The target is a YbaB/EbfC family DNA-binding protein from Nocardia.

Target sequence: MTNEMAKAQAADIMDMVRAGIDNIARAQREQARLVASATAARGRVTVTVNAQGVVIETRFSSDIEDLGYAEIARAVTQAAQDAAAQVRKRTREIFEDVRKDQERMPRLSEFLPGMPDVRDMMPEPPEVSTAPPRSAERDEAPADGSMRFTDVEQWDHDKPTAPAPFAAERPW

Starting binder: SSAESISEILDRLEEIISSGDFSEQKEALRDDLSDLRQLIDENGESVLTDEFLVRLIKVFNKVQSLMIEEVNNV

Predicted starting complex, target first:
Amino acid sequence: MTNEMAKAQAADIMDMVRAGIDNIARAQREQARLVASATAARGRVTVTVNAQGVVIETRFSSDIEDLGYAEIARAVTQAAQDAAAQVRKRTREIFEDVRKDQERMPRLSEFLPGMPDVRDMMPEPPEVSTAPPRSAERDEAPADGSMRFTDVEQWDHDKPTAPAPFAAERPW
Amino acid sequence: SSAESISEILDRLEEIISSGDFSEQKEALRDDLSDLRQLIDENGESVLTDEFLVRLIKVFNKVQSLMIEEVNNV
């Protein structure tokens, strides 16, 4: 292989890696800006969380006086959990392009004749875009990957209240 | 130059590793990047060997896989 052909192949590989890095960086930026809100008690309680699922705002409607303190506590916990679940689902949607990019990774041997396919050289990758052993990736995209990509969106799934580790304790 | 362009890619990979939660594998990834940087220092403009490229792609594929795994495990 000539020196010029080897340089051209290396440049193509570097461009492919650079494009993949751009994709990851875009996904990280979009995920970092995520904010999600969810309601409970028929709209009387609204909780907003950031990209890490940390509560950044809790609001009550004027109808909050219809609830006792125990009901309010349970509603806040439920809304917080639902908002956090929303962020997790949106994060998976944001990284869908990264996963698709991984599944379509070109064979490295086409750029470096005589080199084994890098996908074969990796530890059987968690990225196994097409391999049967990765059931989560082998399965269709996560079932909830259909949720729209927005900065603010109300939780529209009725997720039952999951016991939080702090459910019996004031979280302050 | 090729060495500068490669260094920029490694800088971007390091930023991704630093901003992500890779837990136990973060230090191993940093070590992998350090090894690649050493190869650049040793070989300069001649660093784009087949061995270097295979190692770079392995690190990139590992970062990609761990990031997707982290997203799927939350």

All structures and outcomes here are computed, not measured, and real binding may differ.

## Design 1

Of the starting binder and its L13A, I57E, V71I, V74A variant, the starting binder is predicted to bind far better. The variant has no reliable pose, so only the old contacts offer clues. Binder I57 sits against target I13, L108 and V118, where glutamate would bury a charge. L13A also shortens a side chain resting on target I21.

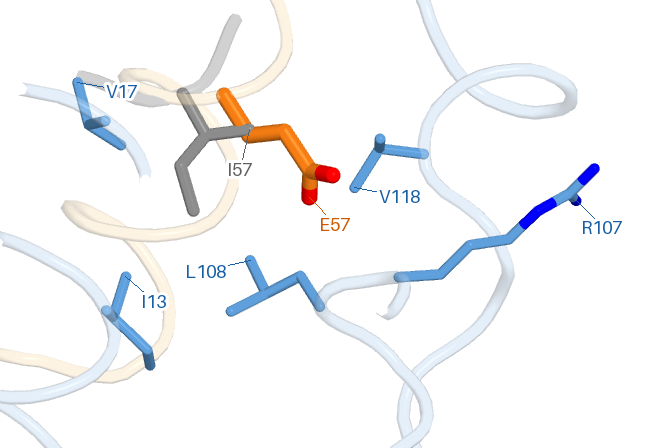
I57E near target I13, L108 and V118, with the old side chain gray, the new one orange and target residues blue. Each close-up shows one of several predicted models, with close polar atoms joined by dashes; a bond that most other predictions lack is treated as absent in the text.

## Design 2

With I9F, I68N and V74Y, predicted binding gets far worse. Again, no placement is trustworthy. Asparagine may be too polar to replace binder I68 against target V98, R99 and Q102. The new rings might also crowd target M14, R18 and I21 (position 9) or R88 (position 74).

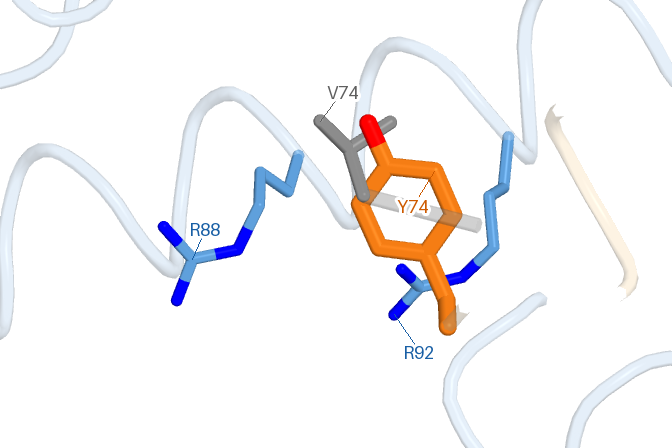
V74Y near target R88 and R92.

## Design 3

If I6M, S65R and M67P go ahead, the running best is expected to remain the better binder. Binder M6 keeps target M14, but R65 loses serine's hydrogen bond to target Q102. P67 retains target F95 while losing I24 and Q28. Binder I68 and V71 lose contacts too, perhaps because proline here distorts helix 3.

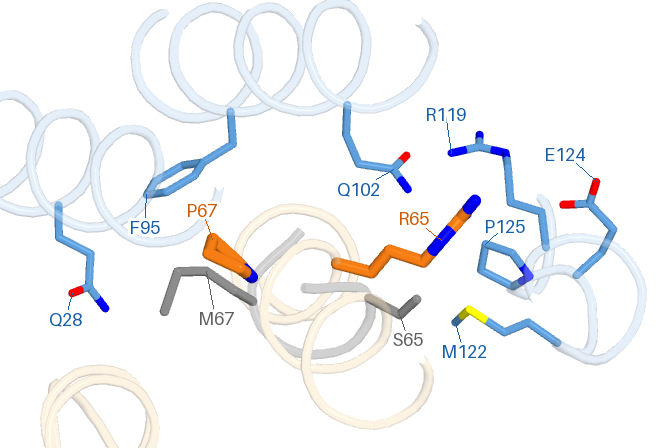
S65R and M67P near target Q28, F95, Q102 and E124.

## Design 4

For predicted binding, R12Q, L48D and I68V together make little difference. In a shifted pose, binder Q12 loses the salt bridge to target D22, and D48 only grazes target A10. V68 still covers target V98 and R99, suggesting that a smaller hydrophobic residue suffices there. The running best stands.

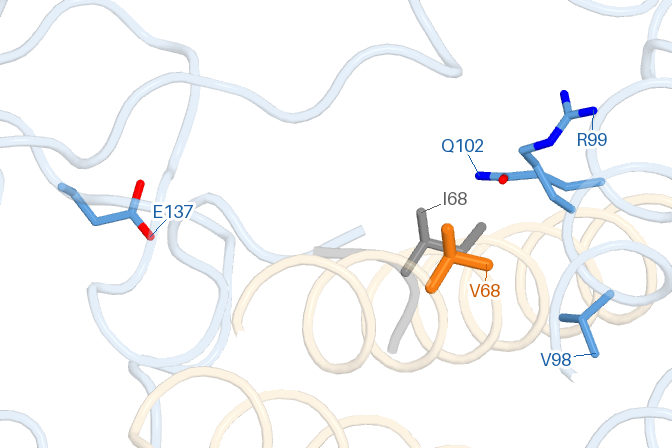
I68V near target V98, R99 and Q102.

## Design 5

When you put R12I, D50Q, K58S and V71T into the binder, predicted affinity falls. The pose moves, and binder Q50 gains packing against target L112 and M115. However, S58 loses target M121, T71 loses target R92, and I12 cannot pair with target D22. The losses on helix 3 may matter more, since design 4 tolerates losing that salt bridge.

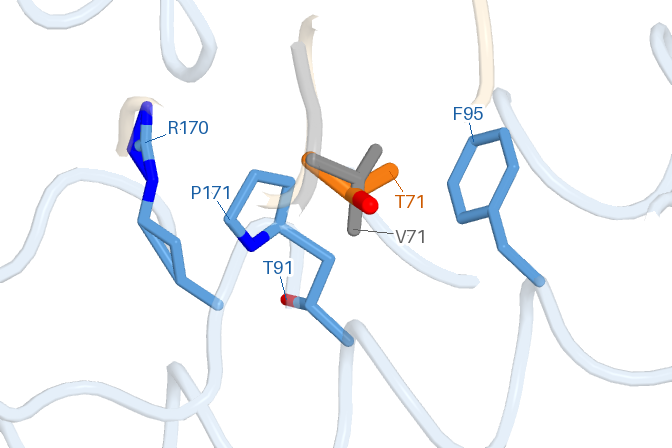
V71T near target T91 and F95.

## Design 6

Between the running best and the I16L, D50E, Q64P, I68L variant, neither is clearly the better predicted binder. The binder repositions: L16 adds target A25, P64 adds target V98 and R99, and L68 moves toward target R92 and F95. Binder L48 and L56 lose target M14, possibly offsetting those gains. Nothing is carried forward.

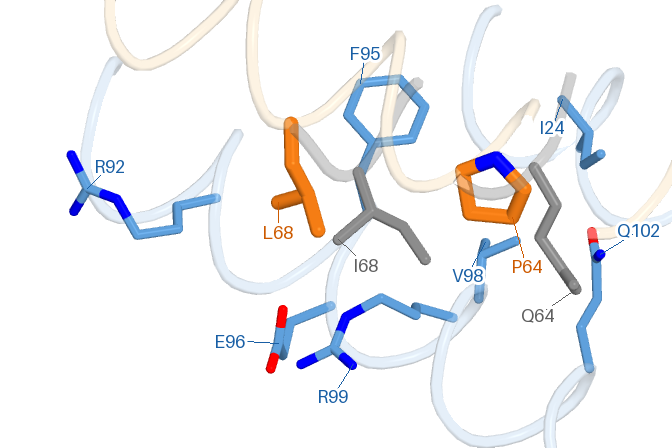
I68L and Q64P near target F95, V98, R99 and Q102.

## Design 7

As for I57G, Q64N and N72F, modelled binding gets far worse. Glycine removes the side chain that meets target I13, L108 and V118, and can destabilize a helix. In the altered pose, binder N64 only brushes target Q102, though F72 gains target R92 and P125. Together with design 1, this suggests position 57 needs a hydrophobic side chain.

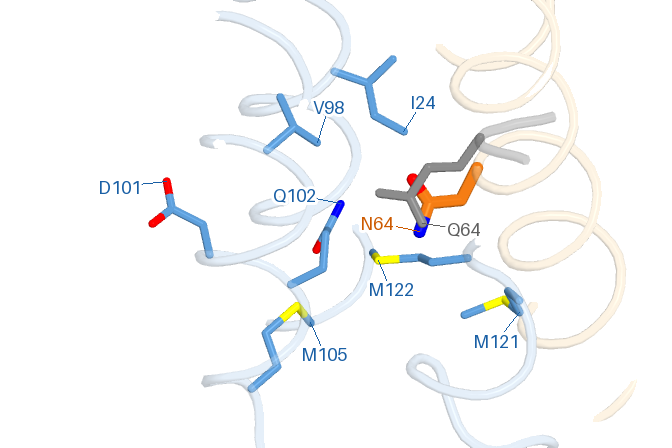
Q64N near target I24 and Q102.

## Design 8

If V54S, M67I and N72D go in, the running best is predicted to be outperformed. Binder N72 scarcely reaches target R92, whereas D72 forms a salt bridge with target R99. S54 keeps target M115, and I67 keeps target F95 while giving up I24 and Q28. The new charge pair is a plausible cause, though it is not tested alone. This variant becomes the running best.

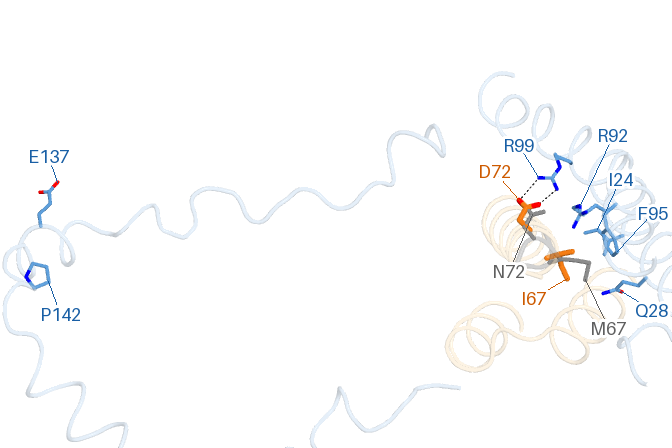
M67I and N72D near target F95 and R99.

## Design 9

For predicted binding, I16D, L53V, F60L and Q64L are very harmful, leaving no dependable pose. In the running best, binder F60 spreads across target V17, G20, I21, I24 and M105, a surface leucine probably covers less well. L53V shortens a side chain lying on target A10, I13, M14 and L112, while I16D would put a charge beside target I24.

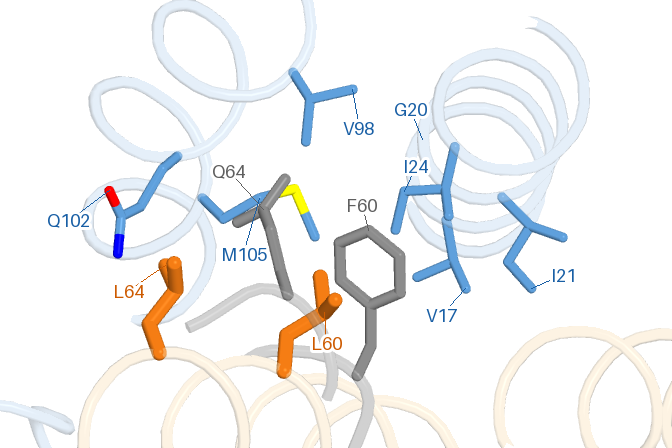
F60L and Q64L near target V17, I21, I24 and Q102.

## Design 10

When you introduce E24V, L53I, L56E and Q64S, computed affinity falls. The pose changes, with binder I53 losing target I13, E56 losing target V17, and S64 losing target I24. Binder position 24 makes no lasting contact either way. Thinner hydrophobic packing, with a new charge against target M14, probably contributes.

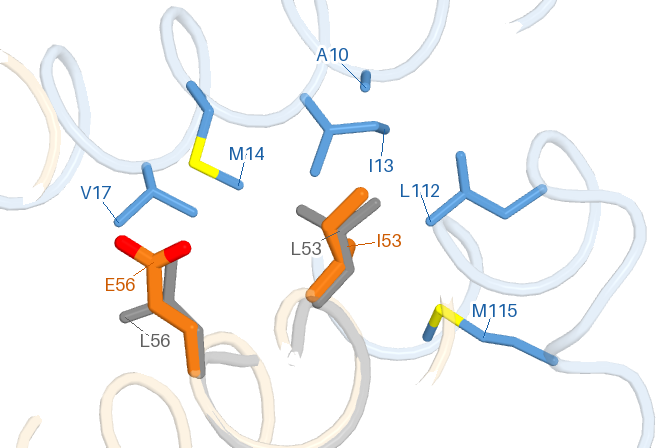
L53I and L56E near target I13, M14 and V17.

## Design 11

Of the running best and the L13H, L48N, S54T, D72E variant, the running best is the stronger predicted binder. As the pose shifts, binder H13 leaves target I21, N48 leaves target A10 and M14, and T54 leaves target M115. E72 keeps its charge but loses the salt bridge to target R99, so side-chain length or the shift may matter.

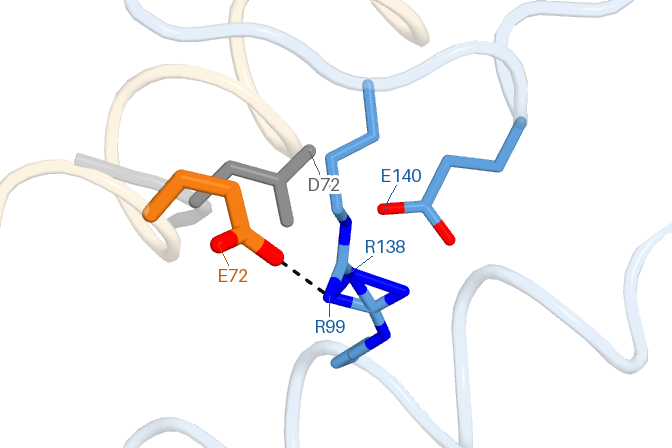
D72E near target R99.

## Design 12

With I16V, I57V, N61M and V74Q, predicted binding gets better. Binder N61 only skims target M105 and V118, while M61 nestles against both, as suits a flexible hydrophobic chain. V57 exchanges target I13 for M115. V16 adds target A25 and a backbone hydrogen bond to Q28, and Q74 adds target T91. Any of these may help, and all are kept in the new running best.

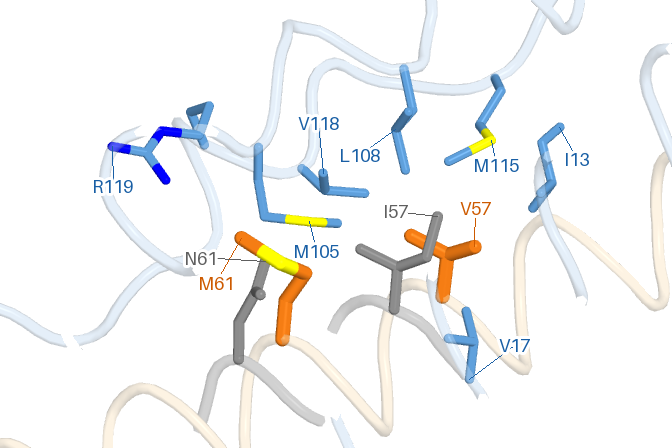
I57V and N61M near target M105, L108, M115 and V118.

## Design 13

If L13A, E15D, L53R and S65P go ahead, the running best is expected to bind better than the variant. The binder shifts, A13 nearly loses target I21, and P65 cannot make serine's hydrogen bond to target Q102. R53 keeps target M14 but loses A10 and L112, nonpolar partners that probably suit leucine better. Position 15 stays out of steady contact.

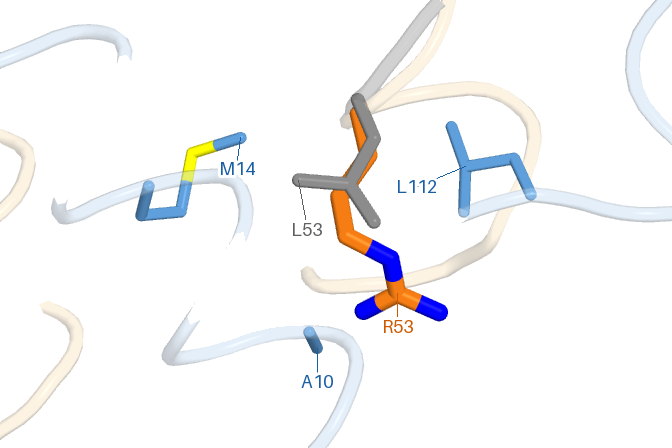
L53R near target A10, M14 and L112.

## Design 14

For predicted binding, R12E, E15A, Q25E and V59L are about neutral. Binder R12 pairs with target D22 but lies near the like-charged R18. E12 reverses this, pairing with target R18 beside the like-charged D22, so the effects may cancel. The other mutated positions have no stable target contact, and the running best is retained.

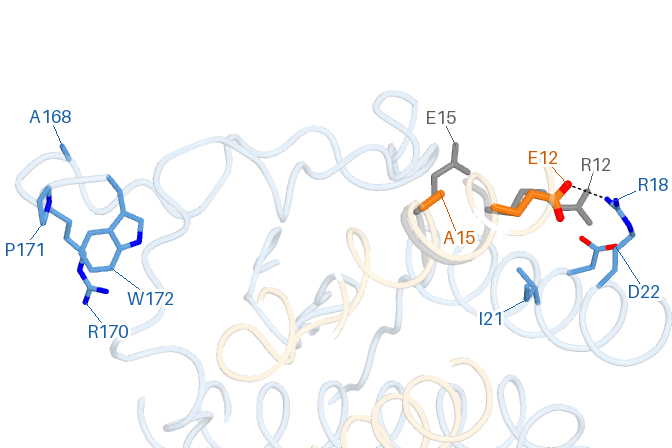
R12E and E15A near target R18, I21 and D22.

## Design 15

When you put in R12V, M61G and E69I, expected affinity falls. In a displaced pose, binder V12 trades its charge interactions for target I21, and I69 loses target P126. G61 abandons target M105 and V118, which supports, without proving, a useful role for methionine.

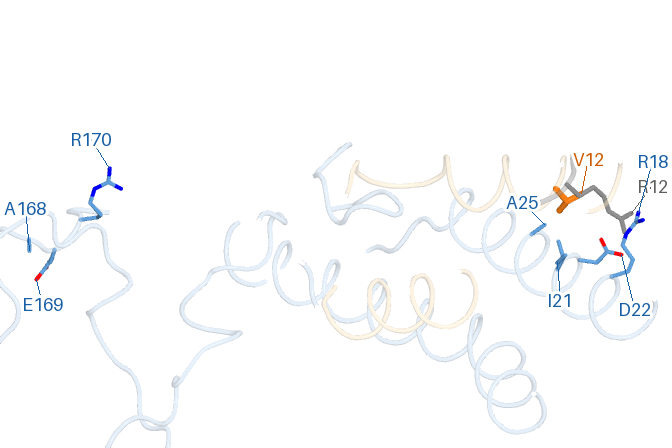
R12V near target R18, I21 and D22.

## The final binder

Design 12 is the best overall and is predicted, with a confidently modelled interface, to bind better than the start. It carries I16V, V54S, I57V, N61M, M67I, N72D and V74Q.

Final sequence: SSAESISEILDRLEEVISSGDFSEQKEALRDDLSDLRQLIDENGESVLTDEFLSRLVKVFMKVQSLIIEEVDNQ

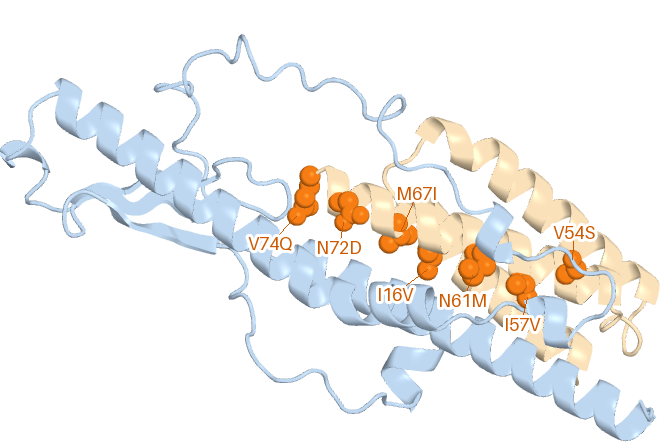
The final complex, with the target pale blue, the binder pale orange and side chains that differ from the start as orange spheres.

## What the target wants

Since mutations come in groups, each preference is an inference. The predictions favor a largely hydrophobic face on binder helix 3: leucines at 53 and 56 against target M14, valine or isoleucine at 57 against target L108, phenylalanine at 60 across target V17, I21 and I24, and methionine at 61 against target M105 and V118. Aliphatic side chains at 67, 68 and 71 cover the target helix around F95 and V98. On helix 1, L13 and a hydrophobic residue at 16 meet target I21 and I24.

The favored polar contacts are binder S65 with target Q102 and binder D72 with target R99. Position 12, near target R18 and D22, appears to accept either charge.

The predictions argue against charges at binder positions 16, 53, 56 and 57, glycine at 57 or 61, and smaller side chains at 13 or 60. Proline at 65 or 67 also looks unfavorable, although one design tolerates it at 64.